Sixteen rounds of swaps on a nanobody against a helix-turn-helix domain

The target is a helix-turn-helix domain-containing protein from Alicyclobacillus, a fold best known from DNA-binding proteins. The face considered here is awkward because it is neither greasy nor polar throughout. Leucines and a tryptophan offer a water-shy surface, but glutamines, asparagines and a serine sit among them, and positively charged residues lie at the edge. A binder has to bury oily side chains while giving the polar groups hydrogen-bonding partners.

The binder is a nanobody, a single antibody domain that reads its target mostly through three loops, CDR1 to CDR3. Every structure here, and every rise, fall or tie in ranking, was computed; none was measured in a laboratory.

Target sequence: MYTNMLSVHEVAKILRLPVVTVYELVRKNCLPANRLDQRILISKYDLSVWLQGQNNGQYTGVLPQAPRRFAK
Starting nanobody: QVQLVEYGGGSVQAGGYLRLSCVASGSLSSLLLPGWYRQAPGKERELVASIDILDGTKYADSVKGRFTISRDNAKNTVYLQMNSLKPEDTAVYYCAARRNVFSPNPYWGQGTQVTVSS

The two are predicted to dock like this:
């Protein structure tokens, strides 16, 4: 469905990345995309799955530093 | 610079419920992958739930069907509804989010204790 598809520029805005970086993610097969009518389109579903995959593992094992109240 | 503050922790008996809130200083819509994490004593921190800017959600297997993440961008708040609580859910719960997908340094709250007694 067209309403479930995003252009590269729309994806770049959502991810807060340069447009060229999104093209590189597609070119390297890191972000799934479809080519339709000479355009690159990314499904909202695939983008959501990709985003949630970026969350895995980066926060495990390390807690945030507590605000420093006294020097030690 | 963004601050996240958790509310709603406390003590409850098994089978009970709690609702956690995470209020962001500034615009919640400017943050990616806001989510809830927890750490029990002697265990590694684990993802509990996250919600992305497209409203996609991810849950730890241990909480699926019992916990629900949601957000209200107008109030700059992310919620975790915790139902059918079990003693195994006892932990410090943290809110976290980041400004972009590749940032190694997420914003974290200070945590709120949830204790579930049998």
């Amino acid at each position: 469905m067209y309403t479930n598809m995003l252009s590269v520029h729309e994806v770049a805005k959502i991810l807060r990345l340069p447009v060229v970086t999104v093209y590189e993610l597609v070119r390297k097969n890191c972000l799934p995309a479809n080519r339709l009518d000479q355009r690159i389109l990314i499904s909202k579903y695939d983008l959501s799955v990709w985003l949630q995959g970026q969350n895995n593992g980066q926060y495990t094992g390390v807690l945030p530093q507590a605000p420093r109240r006294f020097a030690k | 610079q963004v601050q996240l503050v958790e509310y709603g922790g406390g003590s409850v008996q098994a089978g009970g419920y709690l609702r956690l809130s995470c209020v962001a200083s500034g615009s919640l819509s400017s943050l990616l992958l806001p989510g809830w994490y927890r750490q029990a004593p002697g265990k590694e921190r684990e993802l509990v739930a996250s919600i992305d800017i497209l409203d996609g959600t991810k849950y730890a297997d241990s909480v699926k069907g019992r916990f629900t993440i949601s957000r209200d961008n107008a109030k700059n708040t992310v919620y975790l509804q915790m139902n059918s609580l079990k003693p195994e859910d006892t932990a410090v719960y943290y809110c976290a989010a980041r400004r972009n997908v590749f940032s190694p340094n997420p914003y974290w709250g200070q945590g709120t204790q949830v204790t579930v007694s049998s």

Residues are counted straight along each chain, not by an antibody numbering scheme. In the starting model, CDR3 residues V101 and F102 covered target residues L17 and W50, CDR2 residue L54 sat against L47 and S48, and CDR2 residue D52 hydrogen-bonded to S48 and Q52. Each variant below was compared with the reference, meaning the best design up to that point, and replaced it only if it ranked higher.

1. The first variant was S30D/K58N/F102D. In the reference, S30 in CDR1 made a backbone hydrogen bond to target R16, K58 in CDR2 lay on Q52 and hydrogen-bonded to N56, and F102 in CDR3 packed against L17, L25 and W50. Predicted binding was essentially unchanged, so the starting design remained the reference. The binder shifted in the model. D30 kept the backbone bond and added a salt bridge to R16, N58 kept only Q52, and D102 did little more than brush V62. The new charge pairing may have offset the lost oily contact.

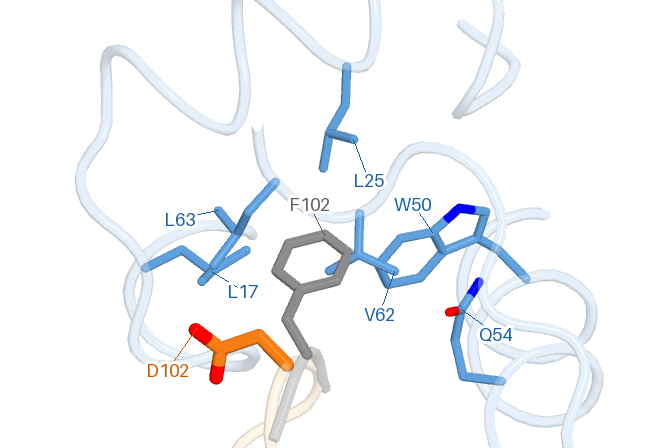
Close-up of F102D, with the old side chain in gray, the new one in orange and target residues including L17, L25, W50 and V62 in blue. Here and below, any dashes link polar atoms that lie close in one sampled model; the text counts only contacts that most of the models share.

2. Next came I53V/K58H/F102L. I53 in CDR2 made only light contact with I14 and L51, while K58 and F102 had the contacts described above. This variant ranked lower, and the reference stayed put. The model gave no dependable placement for it, so there are no new contacts to read. Valine and leucine are both smaller than the residues they replaced, which may have thinned the oily contact, but the three swaps cannot be separated.

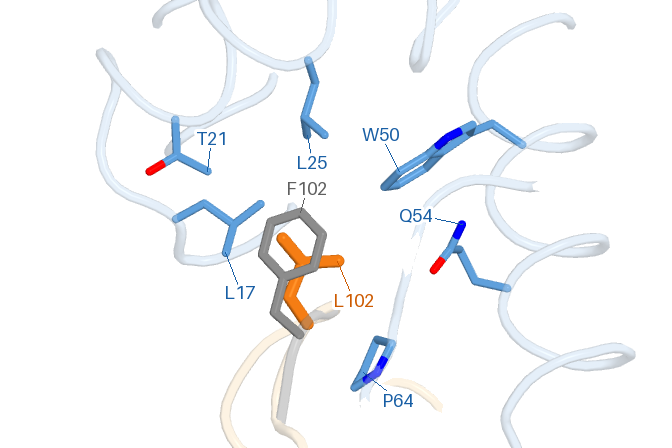
Close-up of F102L, with target residues L17, T21, L25, W50, Q54 and P64.

3. The third variant, P104S/P106R, changed two CDR3 prolines, neither of which had a lasting contact with the target. The modelled interface neither improved nor deteriorated overall, and the reference was kept. The pose moved, S104 still had no steady partner, and R106 only skimmed N55. Such a slight new contact fits a level result.

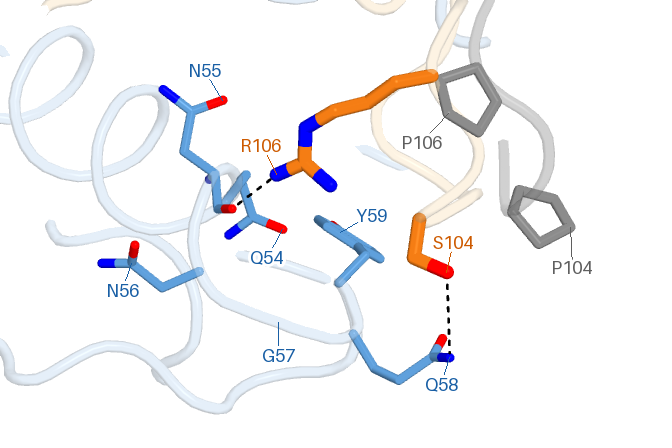
Close-up of P106R and P104S, with target residues Q54, N55, N56, G57, Q58 and Y59.

4. K58Y was tested alone, replacing the lysine that lay on Q52 and hydrogen-bonded to N56. Predicted binding held level, and the reference did not change. Y58 touched the same two residues only lightly. Because nothing else was altered, this suggests that the lysine's contacts there contributed little to the ranking.

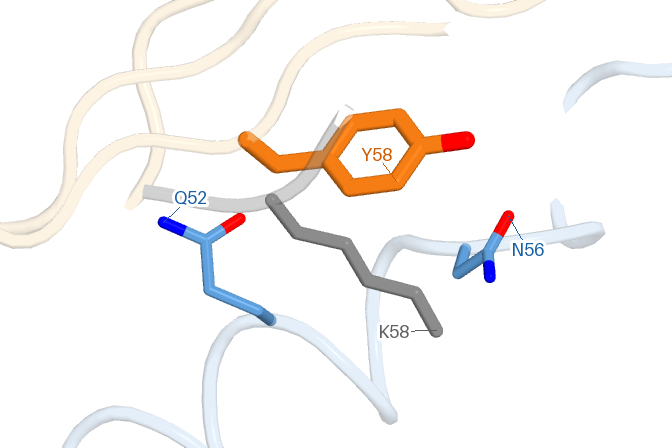
Close-up of K58Y, with target residues Q52 and N56.

5. I53V/G56L/R98W combined two CDR2 swaps with one in CDR3. I53 grazed I14 and L51, G56 made a backbone hydrogen bond to Q52, and the side chain of R98 hydrogen-bonded to the backbone of Q54. The variant underperformed the reference in silico and was dropped. Its pose could not be trusted. Tryptophan cannot replace arginine's charge, and leucine is much bulkier than glycine, so either swap might have hurt; the trial does not say which.

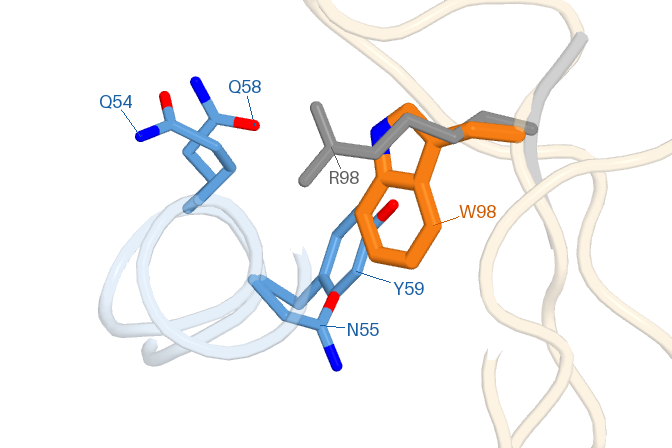
Close-up of R98W, the variant laid onto the earlier design's pose, with target residues Q54, N55, Q58 and Y59.

6. L33I was another single swap, in CDR1, where L33 packed against L51 and N55. The variant tied with the reference, which was retained. I33 kept both contacts and also reached Q52. Leucine and isoleucine are similar in size and oiliness, which probably explains the tie.

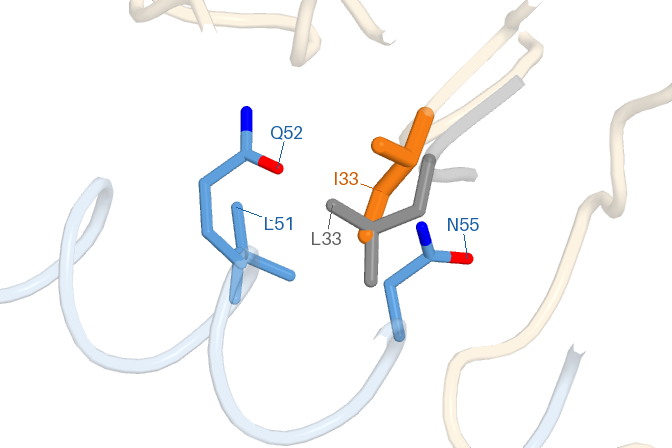
Close-up of L33I, with target residues L51, Q52 and N55.

7. K58S/R98N/F102L altered three residues with established contacts: K58 on Q52 and N56, R98 on the backbone of Q54, and F102 on L17, L25 and W50. Predicted binding came out about even, and the reference carried on. In a shifted pose, S58 still lay on Q52, N98 lightly met Q58 and Y59, and L102 kept only L17. Binder R99 now sat near target R16, an unfavorable pairing of like charges. The contacts alone would suggest a loss, so they do not explain the tie.

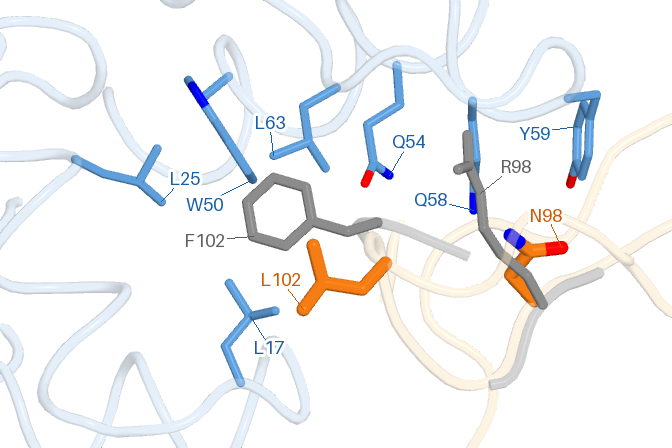
Close-up of F102L and R98N, with target residues including L17, L25, W50, Q54 and Y59.

8. L31F/L54V/T57A touched CDR1 and CDR2. L31 brushed R16, L54 packed on L47 and S48, and T57 brushed Q52. This variant ranked far lower, leaving the reference in place. No reliable pose emerged. Valine is shorter than leucine and may have filled the space by L47 less well, though the other two swaps could share the blame.

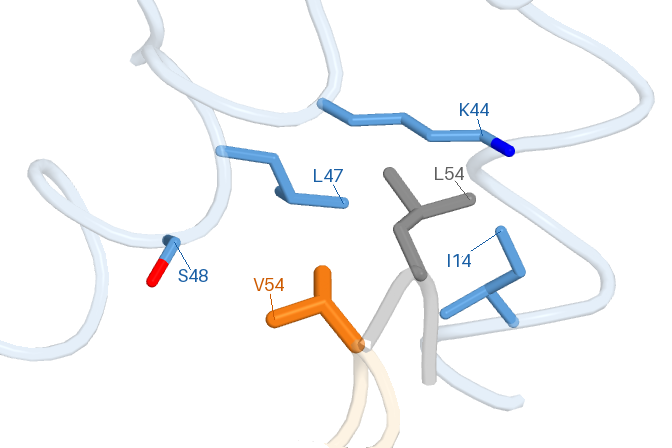
Close-up of L54V, with target residues I14, K44, L47 and S48.

9. I51M was a lone swap in CDR2, where I51 had just a light contact with Q52. Predicted binding was weaker, and the reference stood. The fall belongs to this swap, since it was the only one, but so small a contact does not account for it, and the variant had no trustworthy pose. Methionine's longer, more flexible side chain may have suited the spot less well.

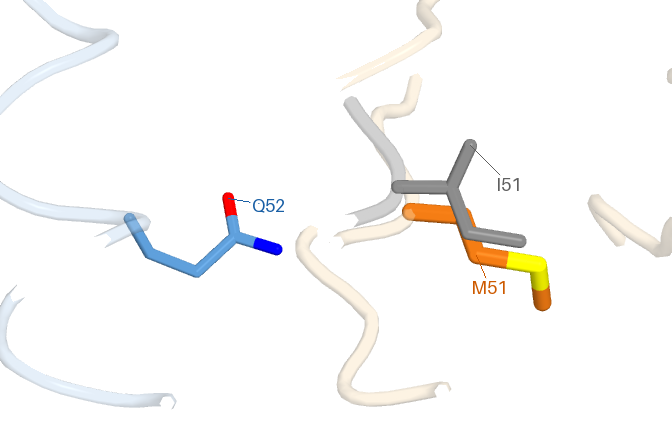
Close-up of I51M, with target residue Q52.

10. R98K/R99T/N100S rewrote three neighbors in CDR3. R98 hydrogen-bonded to the backbone of Q54, R99 skimmed R16, and N100 skimmed L15. This variant outperformed the reference in silico and replaced it, so K98, T99 and S100 were carried forward. Oddly, the model showed fewer contacts: K98 and S100 had no steady partner, T99 still skimmed R16, and L33 let go of L51. Removing a positive charge near R16 may have helped, but the contacts do not settle the matter.

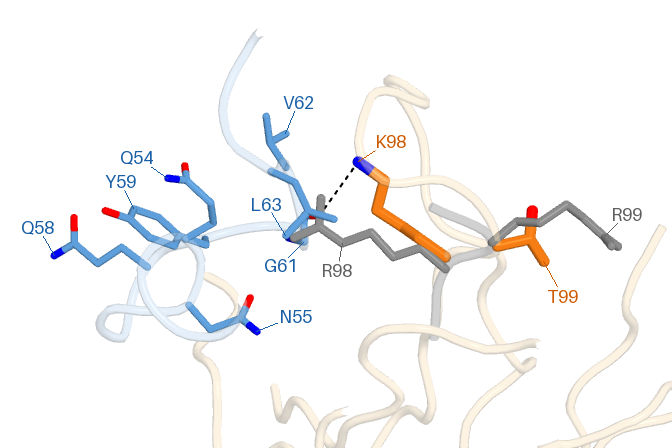
Close-up of R98K and R99T, with target residues including Q54, N55, Y59 and L63.

11. L33P/F102P put prolines into two loops. In the new reference, L33 packed on Q52 and N55, and F102 on L17. The modelled interface deteriorated sharply, and the reference was unchanged. No credible pose was found. Proline is rigid and offers less oily surface than leucine or phenylalanine, a likely handicap at both positions, although the two were not tested apart.

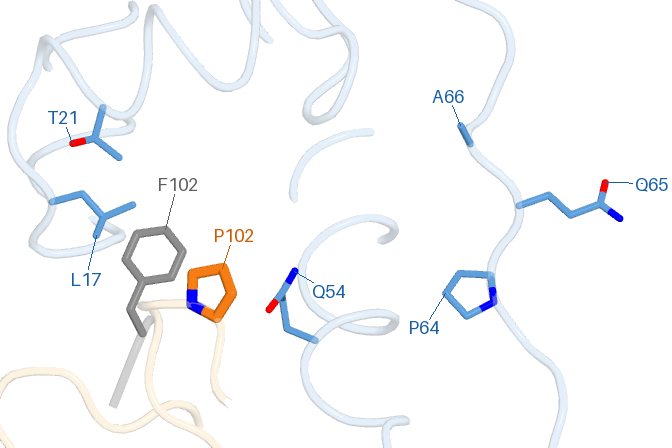
Close-up of F102P, with target residues L17, T21, Q54, P64, Q65 and A66.

12. L54E/V101T/P106S replaced L54, which lay on L47 and S48; V101, which lay on L15 and W50; and P106, which had no steady contact. The variant fell far below the reference and was set aside. Its placement was unreliable too. Glutamate brings charge and threonine brings polarity to places where oily side chains had met L47 and W50, a plausible cause that the combined trial cannot pin to one residue.

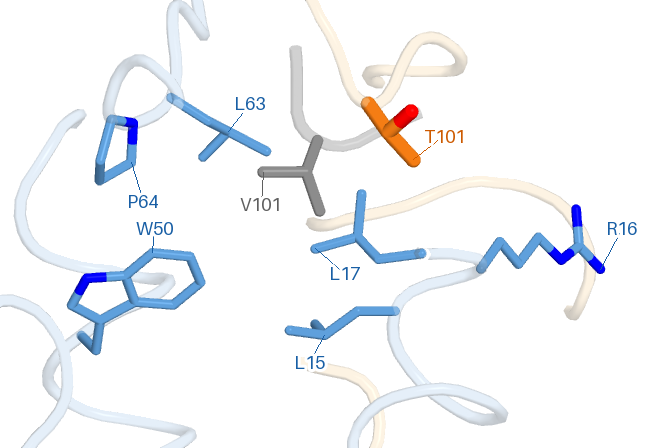
Close-up of V101T, the variant laid onto the earlier design's pose, with target residues including L15, L17, W50 and L63.

13. F102L/P106R returned to two CDR3 positions seen before. F102 packed on L17, and P106 touched nothing steadily. Predicted binding was improved, and the variant became the reference with L102 and R106 in place. L102 held on to L17, while the R106 side chain hydrogen-bonded to the backbone of Q54 and packed on N55. The pose shifted: L33 gained L51 and Q54, S50 gained a hydrogen bond to N55, and V101 lost L15. Arginine's reach to Q54 probably helped, but the pair was not split.

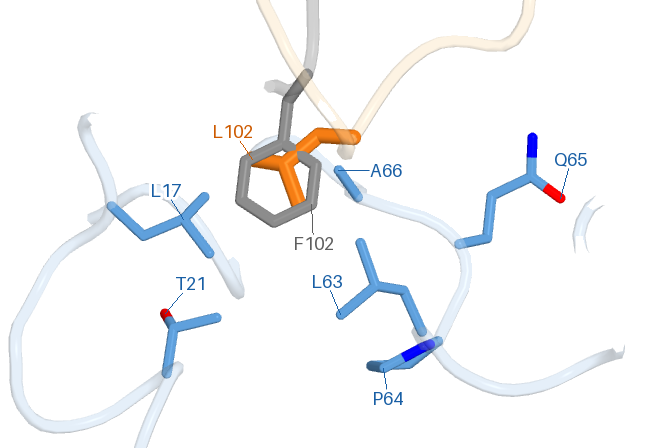
Close-up of F102L, with target residues L17, T21, L63, P64, Q65 and A66.

14. L32N/L102P changed L32 in CDR1, which packed on L15, and L102, which packed on L17. The variant ranked lower, and the reference was kept. N32 made only glancing contact with I14, L15 and R16, and P102 moved to W50. V101 picked up L51 and Q54 but gave up L17. Trading oily leucine for polar asparagine beside L15 is one likely cost, and the loss of contact with L17 is another.

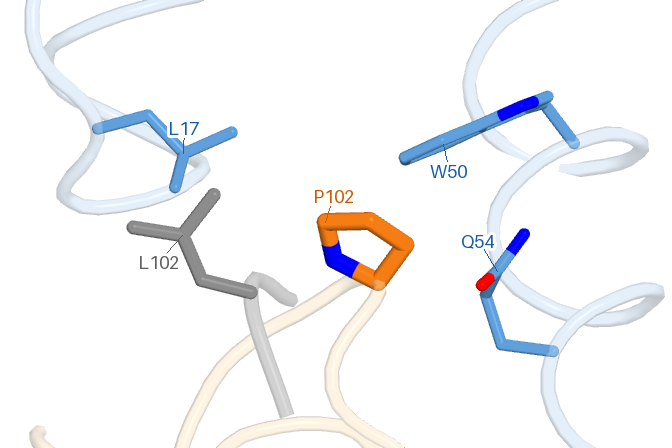
Close-up of L102P, the old binder laid onto the new pose, with target residues L17, W50 and Q54.

15. P34T was a single swap in CDR1, at a residue with no steady target contact. The variant ranked higher and became the reference, so T34 was carried forward. T34 did not touch the target either; the one recorded gain was P104 packing on Y59. Any benefit must therefore be indirect, perhaps because threonine lacks proline's rigid ring, but the contacts do not show how.

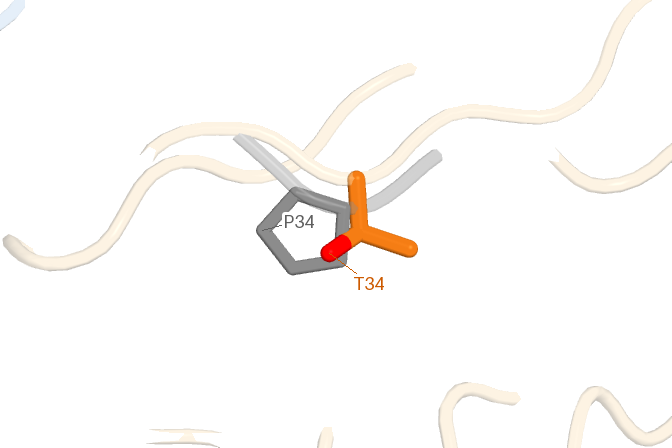
Close-up of P34T, where no target residue lies close enough to be drawn.

16. L32F/V101F/N105Y introduced three aromatic side chains. L32 packed on L15, V101 packed on L17 and W50, and N105 had no steady contact. Predicted binding was much reduced, and the reference held. The model could not place this variant with confidence. The added bulk may not have fitted against surfaces that leucine and valine already covered, though no single swap can be blamed.

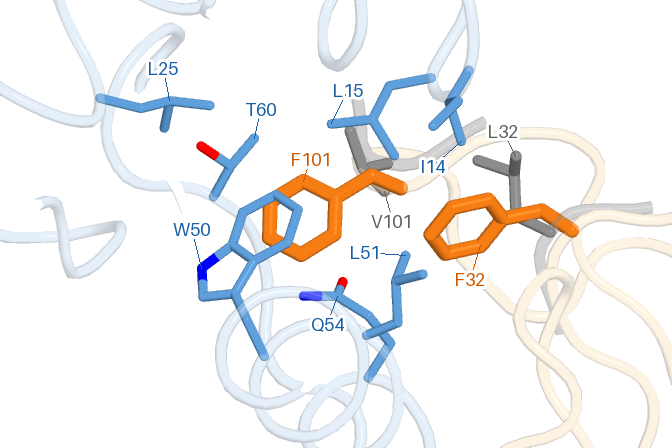
Close-up of V101F and L32F, the variant laid onto the earlier design's pose, with target residues including L15, W50, L51 and Q54.

The best design overall was therefore the P34T variant, which also carried R98K, R99T, N100S, F102L and P106R. It ranked far above the starting nanobody, although its modelled interface earned only moderate confidence.

Final nanobody: QVQLVEYGGGSVQAGGYLRLSCVASGSLSSLLLTGWYRQAPGKERELVASIDILDGTKYADSVKGRFTISRDNAKNTVYLQMNSLKPEDTAVYYCAAKTSVLSPNRYWGQGTQVTVSS

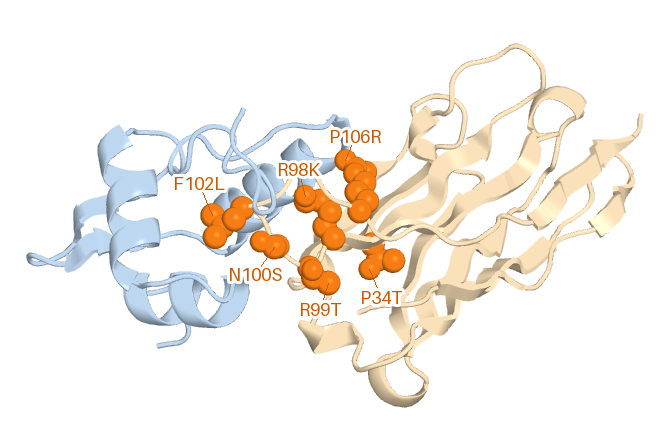
The whole final complex, with the target in pale blue, the binder in pale orange and the side chains that differ from the start as orange spheres.

What this target wants from a binder, as far as the predictions go, is an oily core with polar support around it. The core is carried by L32 on L15, L33 on L51, L54 on L47, V101 on L17 and W50, and L102 on L17 and L63. The predictions favor medium-sized oily side chains here. Isoleucine served as well as leucine at 33. Valine or glutamate at 54, threonine or phenylalanine at 101, and asparagine or phenylalanine at 32 all appeared in variants that ranked lower, but always with other swaps. Proline at 102 did too, twice. Leucine at 102 gave mixed results that depended on its companions, and it was retained only alongside R106.

Around that core, the final model favors hydrogen-bonding side chains: S50 and D52 toward Q52, with D52 also reaching S48, and R106 toward the backbone of Q54 and N55. S50 and D52 were never varied, so their value is inferred from contacts alone. R106 did nothing notable beside S104, but featured in a gain beside L102. Near R16, it seems sensible to avoid more positive charge, though the R99T evidence came bundled with two other swaps.

Position 58 looks forgiving: tyrosine alone made no difference, and asparagine and serine appeared in variants that tied. Two single swaps carry the clearest lessons. Isoleucine is favored over methionine at 51, and threonine over proline at 34, even though neither position has much direct contact with the target.